# Side-chain replacements in a nanobody against a bacterial zinc ribbon protein

A tyrosine on a helix, among methionine and leucine side chains, marked the binding site on the target, a putative zinc ribbon domain-containing protein from bacteria.

Target sequence: MKEYKKCQSCAMPLKKTEARGTEKNLSKSAMYCKHCYQEGEFTQKDMSVEEMKQFVKATCIEMGLPKFLAGMYVKNLHKLERWK

Starting nanobody (VHH) sequence: QVQLQESGGGLVQPGGSLRLSCAASGFTIEDYIMYWVRQAPGEGREWVSVINWEGNTISYADSVKGRFTIARDNVKNTLYLLMDSLKSDDTAVYYCAAFVLTLGDESAQQHWGQGTQVTVSS

The predicted pose of the binder on its target:
């Protein structure tokens, strides 16, 4: 029911419908982005929240966020619904 | 088009205060991590402070902790830096920046302001 503004797996914004992942019936996810969630399943099965933090942190750095700020981006990632 | 515009800089005496503003146009800051960096003459850029999109995770460089306060106002689409107890070492051009992670085929969206001069001198 609740639509989230950010992916509850990686914190990516979900304003654009094309950024949303899909449920098993191919409807757009209320909670997850297309890179994390396809057809009702996470694309990164068995990934720990720590592994996701490292992935997101590295990606932020590659995209131009200063290294010492990338940790800030992922600091509260464990509070997202996927990782509770 | 897309723009971050800083204002509020100027000349101030040691111990003084300034409030910097960073107004966004052409995009909304709601989904962005927002941060300040500064560059003193002859120096590299130094990060100052960062605030996440929700405003509930904030960090400061050790050199400014306890003296500077970052805030965002998503309704006014504006980022602030309140600077108290200013020292000569705070003299620099201050830049506002916005960053949001996008994955897949989309480019990272990072925007920078043009800077505002802060000079702390007696």
């Amino acid at each position: 029911m609740k639509e989230y503004k950010k992916c509850q797996s990686c914190a990516m914004p979900l304003k654009k419908t094309e950024a949303r992942g899909t449920e098993k019936n191919l409807s757009k996810s209320a909670m997850y982005c297309k890179h994390c969630y396809q057809e009702g399943e996470f694309t990164q099965k068995d990934m720990s929240v720590e592994e996701m933090k490292q992935f997101v942190k590295a990606t932020c750095i590659e995209m131009g966020l200063p290294k010492f700020l990338a940790g800030m981006y992922v600091k509260n990632l464990h509070k997202l619904e996927r990782w509770k | 088009q897309v723009q971050l515009q800083e204002s509020g800089g100027g000349l101030v005496q040691p111990g003084g205060s300034l409030r910097l503003s960073c107004a966004a146009s052409g995009f909304t800051i709601e989904d962005y991590i927002m941060y300040w960096v500064r560059q003193a003459p002859g120096e590299g850029r130094e990060w100052v402070s960062v605030i996440n999109w929700e405003g509930n995770t904030i960090s400061y460089a050790d050199s400014v902790k306890g003296r500077f306060t970052i805030a965002r106002d998503n309704v006014k689409n504006t980022l602030y830096l309140l600077m108290d107890s200013l020292k000569s070492d705070d003299t620099a051009v201050y830049y506002c920046a916005a960053f949001v992670l996008t994955l897949g085929d989309e480019s990272a969206q990072q925007h920078w302001g043009q800077g505002t001069q802060v000079t702390v001198s007696s």

All structures and binding outcomes were computed, so they are plausible estimates and not measurements. Residues are numbered sequentially along each chain, without an antibody numbering scheme.

In the starting model that tyrosine, target Y73, was contacted by all three binding loops: I33 in CDR1, W53 in CDR2, and F99 and L101 in CDR3. Acidic binder residues paired with target K5, K6, K15 and K16. Each mutant was built on and compared with the incumbent, the best design up to that point.

## 1. Y35->T and W53->V

The predicted outcome for Y35->T in CDR1 with W53->V in CDR2 was a loss against the starting design. Binder Y35 had rested on target L69, and binder W53 on target K6, A11 and Y73. The mutant could not be placed reliably. Smaller side chains may have left these surfaces uncovered, but the two effects were not separable.

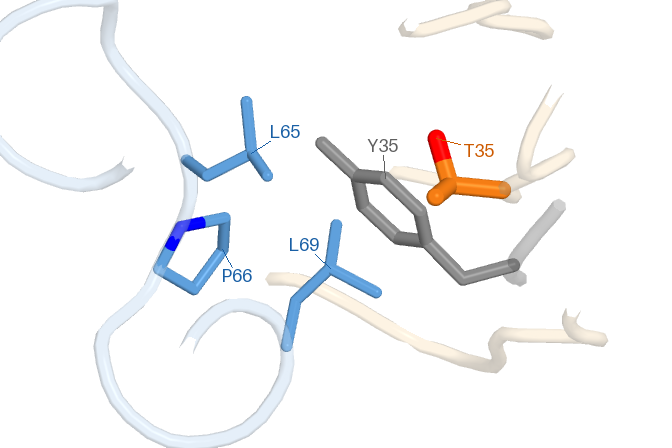
Y35->T near target L65, P66 and L69, with the old side chain gray, the new one orange and target residues blue. Here and below, any dashes link polar atoms that lie close in one sampled model; the text follows the consensus of the predictions, so the two can differ.

## 2. Y35->R

Predicted binding dropped with Y35->R alone. The tyrosine had lain against target L69, whereas the arginine mutant gave no dependable arrangement. A charged side chain probably suited this leucine surface poorly, and the tyrosine was retained.

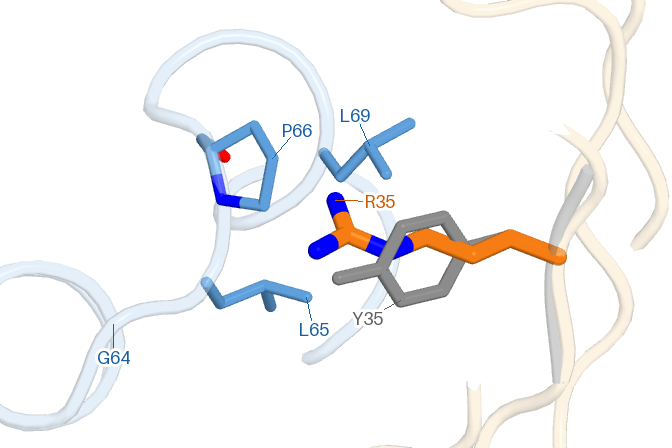
Y35->R, overlaid on the earlier design's pose, near target G64, L65, P66 and L69.

## 3. G104->T

The CDR3 replacement G104->T roughly matched the incumbent in predicted binding. The glycine backbone had hydrogen-bonded to target H35. Threonine instead touched target M12 and K34, while binder L103 reached target C10. The added packing may have only offset the lost bond, and the replacement was not kept.

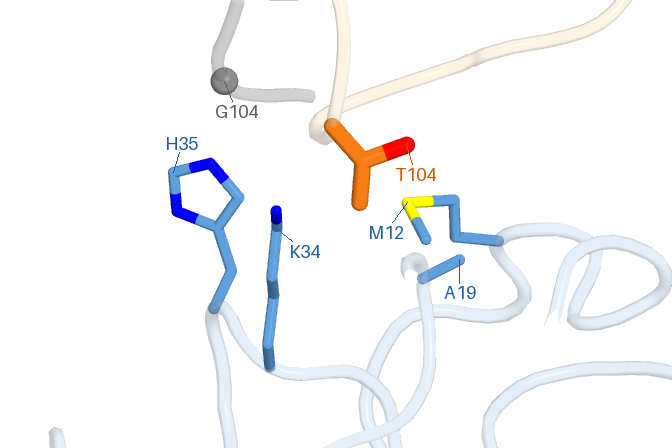
G104->T beside target M12, A19, K34 and H35.

## 4. Q110->A

With Q110->A in CDR3, association was predicted to be less favorable than for the incumbent. The glutamine had only grazed target G64, and the mutant's position on the target was uncertain. So marginal a contact did not explain the loss.

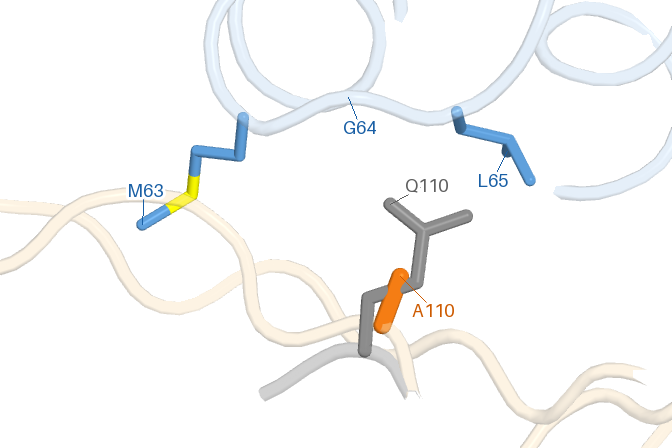
Q110->A, overlaid on the earlier design's pose, near target M63, G64 and L65.

## 5. D31->Y and F99->K

The computed result of D31->Y in CDR1 with F99->K in CDR3 was a loss. Binder D31 had formed salt bridges with target K6 and K15, and binder F99 had nestled among target C60, M63, L65 and Y73. No trustworthy complex emerged. Removing an acid beside lysines or putting a charge into a nonpolar patch could each have been responsible.

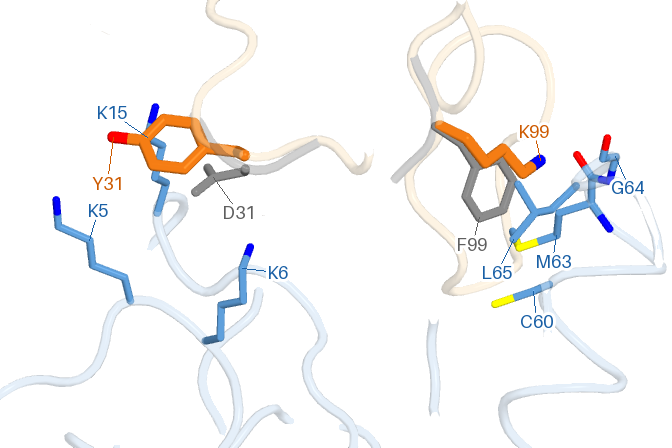
D31->Y and F99->K, overlaid on the earlier design's pose, with target K6, K15, C60, M63 and L65.

## 6. T102->Q

Predicted binding rose sharply with T102->Q in CDR3. Threonine had scarcely reached target M12, whereas glutamine lay against target P13. Binder D105 gained a salt bridge to target K16 and binder I33 a contact with target L65, while binder A108 left target M63.

The longer, unbranched side chain probably spanned a gap to the proline-bearing target loop and helped seat CDR3. This mutant became the incumbent.

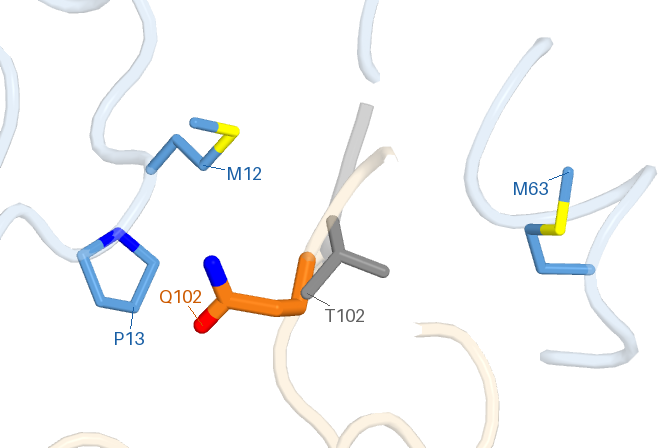
T102->Q with target M12, P13 and M63.

## 7. E106->R

The CDR3 charge reversal E106->R was predicted to underperform the new incumbent. Glutamate had touched target M63, but arginine met target M47 in a shifted pose. Binder I33, V50 and S59 lost their respective contacts with target L65, L69 and M72. The new contact apparently did not repay this loss of nonpolar packing.

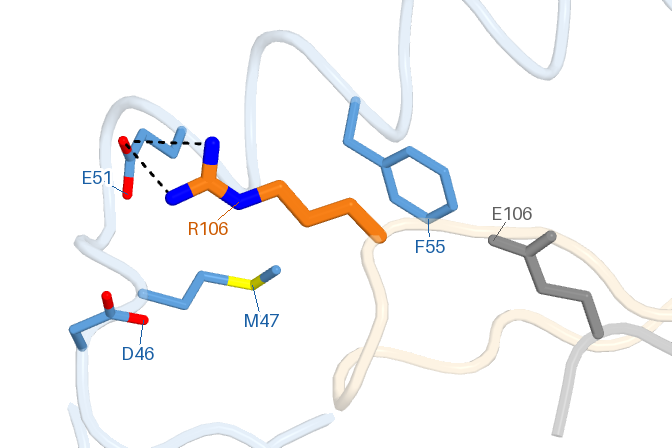
E106->R, with the old binder overlaid on the new pose, near target D46, M47, E51 and F55.

## 8. S59->Y and G104->Y

Modelled association was disfavored for the mutant carrying S59->Y in CDR2 and G104->Y in CDR3. Binder position 59 kept target M72 but exchanged target F68 for packing and a hydrogen bond with K75. Position 104, previously without a stable partner, reached target A19 and K34.

Although binder L101 and L103 also added contacts, Q102 left target P13 and D105 lost its bridge to target K16. Those losses may have outweighed the extra packing, but neither tyrosine could be singled out.

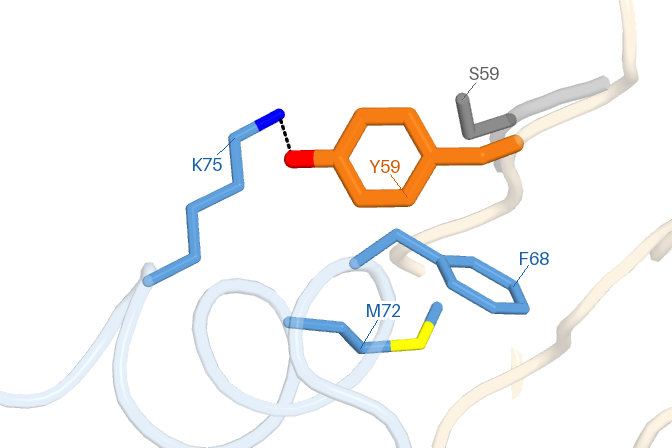
S59->Y beside target F68, M72 and K75.

## 9. F99->M

The predicted outcome for F99->M in CDR3 was a large loss. Phenylalanine had contacted target C60, M63, L65 and Y73, and the methionine mutant had no reliable placement. Because methionine is also nonpolar, the result suggested that this patch needed the shape and rigidity of the ring as well as hydrophobicity.

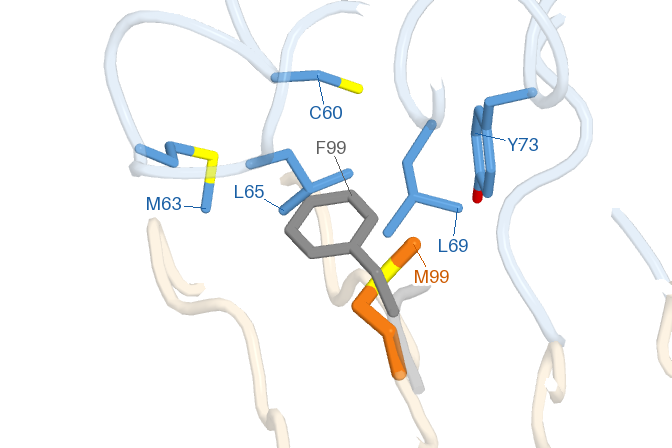
F99->M among target C60, M63, L65, L69 and Y73.

## 10. E30->W

Computed binding fell steeply with E30->W in CDR1. The salt bridge to target K5 gave way to simple packing against that lysine. Binder S59 also lost target F68, and binder D105 lost target K16, despite new contacts from binder L103 and A108. The lysine-rich end of the target probably suited an acid better than a bulky neutral ring.

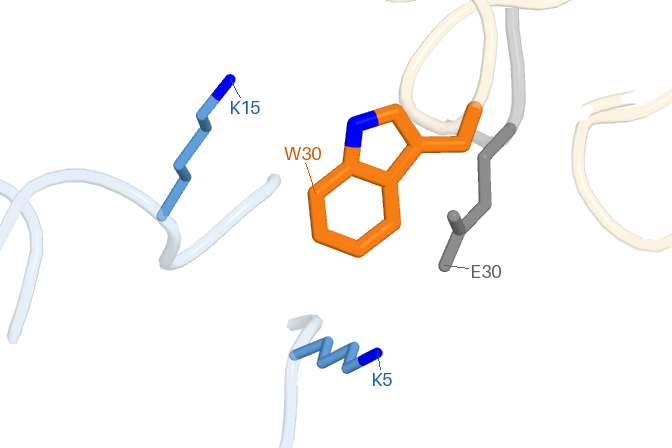
E30->W near target K5 and K15.

## 11. I33->L and N56->E

Together, I33->L in CDR1 and N56->E in CDR2 outperformed the incumbent in predicted binding. Leucine kept the contact with target Y73 and traded target L65 for M72. Asparagine had only brushed target N76, whereas glutamate formed a salt bridge with target K79.

The charge pair, a better fit of the differently branched leucine, or both could have produced the gain. Both replacements were carried forward.

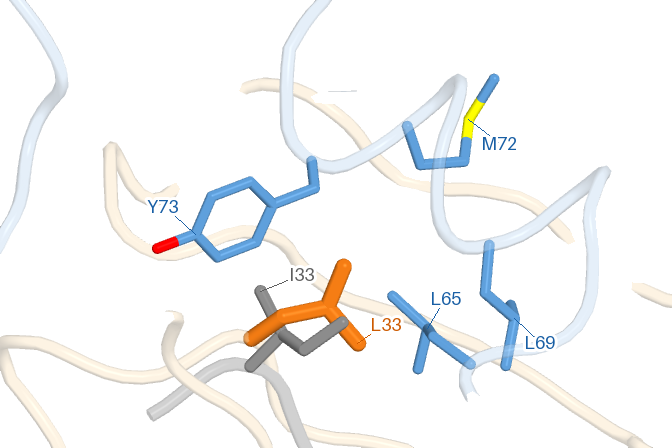
I33->L with target L65, L69, M72 and Y73.

## 12. Y35->F

Association was predicted to be strongly disfavored with Y35->F in CDR1. Phenylalanine touched target L65 and L69 just as tyrosine had, but binder W47 lost target L69 and binder F99 lost target M63. The missing hydroxyl may have helped position neighboring side chains, although the contacts at position 35 itself did not explain so large an effect.

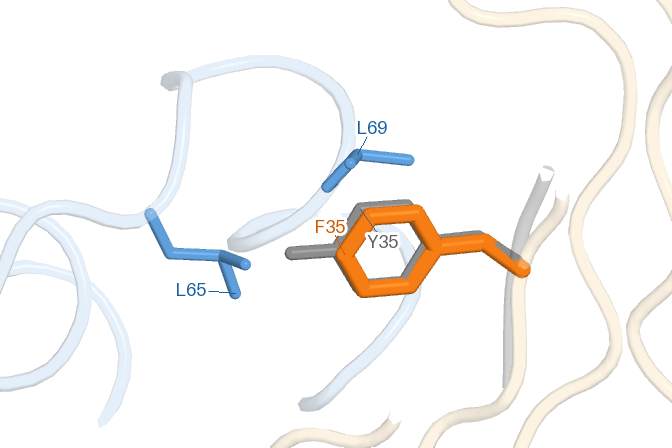
Y35->F beside target L65 and L69.

## 13. E54->D

The computed result of E54->D in CDR2 was a gain. Glutamate had both hydrogen-bonded to and leaned on target N76. Aspartate kept only the hydrogen bond, and binder W47 lost target L69, so the contacts offered no clear explanation. The shorter acid may have made the same bond while giving up less freedom of motion. This mutant became the incumbent.

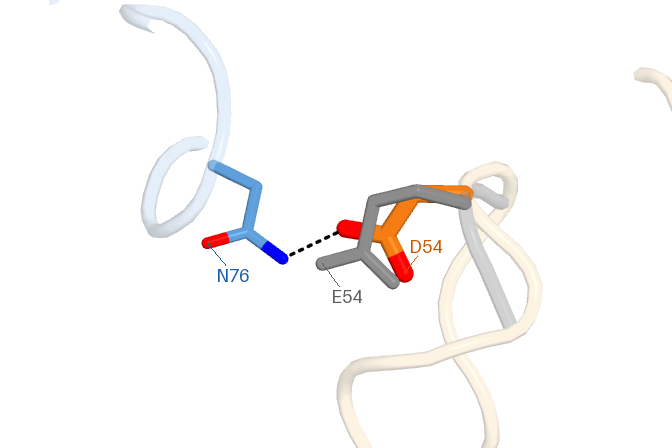
E54->D beside target N76.

## 14. W53->A

Predicted binding dropped with W53->A in CDR2. Tryptophan had covered target K6, A11, Y73, L77 and L80 and hydrogen-bonded to the Y73 backbone. Alanine merely skimmed target K6, and binder D31 lost its salt bridge to that lysine. Gains elsewhere, including a hydrogen bond from binder T28 to target K15, apparently could not replace the broad indole ring.

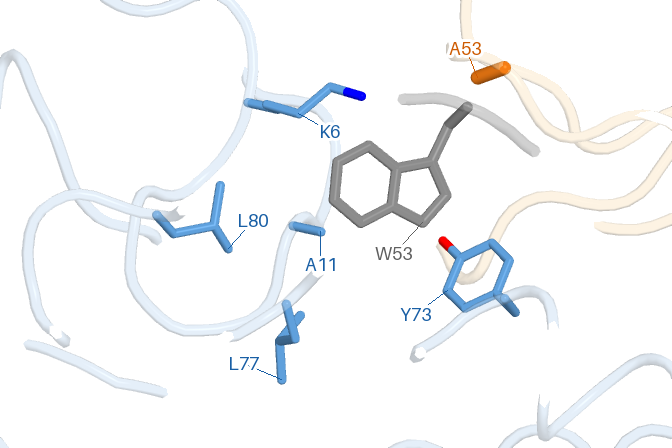
W53->A among target K6, A11, Y73, L77 and L80.

## 15. Y35->H and S59->F

The pairing of Y35->H in CDR1 with S59->F in CDR2 was predicted to underperform the incumbent. Histidine held no stable contact where tyrosine had met target L65 and L69. Phenylalanine reached the same target residues as serine, F68 and M72. Binder W47 gained target P66 and L69, while binder Q102 lost target P13. Poorer packing at position 35 was a plausible cause, though it was not isolated.

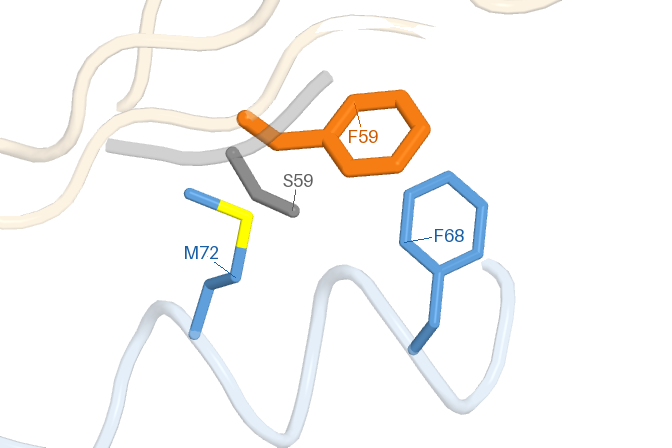
S59->F beside target F68 and M72.

## 16. V100->F

With V100->F in CDR3, modelled association was far less favorable than for the incumbent. Valine had touched target P13 and Y73, but phenylalanine kept only P13. Binder T57, Q102 and D105 lost target K75, P13 and K16, respectively, although binder W47, L101 and L103 added packing. The larger ring probably disturbed the seating of CDR3.

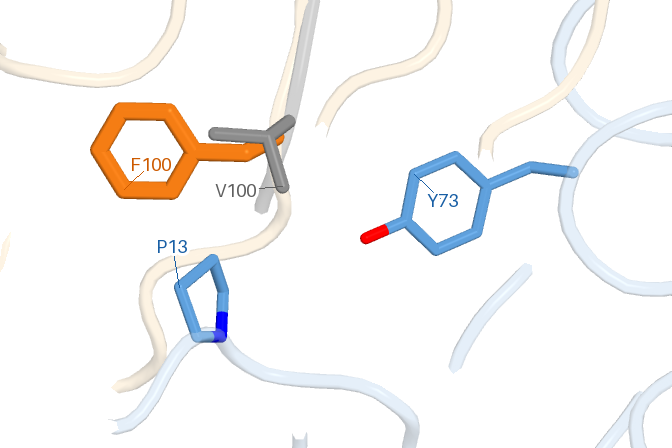
V100->F with target P13 and Y73.

## The final design

The best design was mutant 13, which carried I33->L, E54->D, N56->E and T102->Q. Its predicted binding was far better than that of the starting design, and its interface was modelled with confidence.

Final sequence: QVQLQESGGGLVQPGGSLRLSCAASGFTIEDYLMYWVRQAPGEGREWVSVINWDGETISYADSVKGRFTIARDNVKNTLYLLMDSLKSDDTAVYYCAAFVLQLGDESAQQHWGQGTQVTVSS

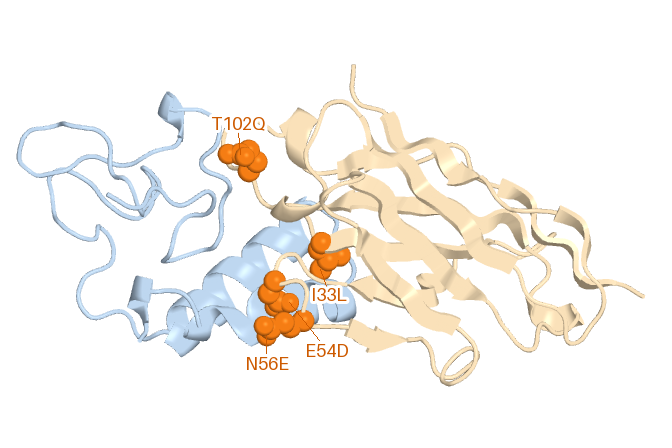
The whole final complex, with the target pale blue, the binder pale orange and the side chains that differ from the start as orange spheres.

## What the predictions favored

The predictions favored an aromatic core around target Y73 and the nearby nonpolar residues. It comprised binder F99 against target C60, M63 and L65, binder W53 spanning target K6 to L80, and binder Y35 on target L65 and L69. Exact identity mattered, since even F99->M and Y35->F fared much worse. Aliphatic binder residues L33, V100 and L101 completed the packing around target Y73, with compact valine preferred over phenylalanine at 100.

Around this core, the favored binder side chains were polar and of suitable length: glutamine at 102 to reach target P13, and aspartate at 54 to bond with target N76. Binder acids D31, E56 and D105 paired with target K6, K79 and K16, although their separate contributions were not established. Retaining binder E30, E106 and Q110 was also favored.

The predictions argued against shrinking or charging the core aromatics, removing acids that faced target lysines, and adding bulk that cost the contacts with target P13 and K16, even when it brought new packing elsewhere.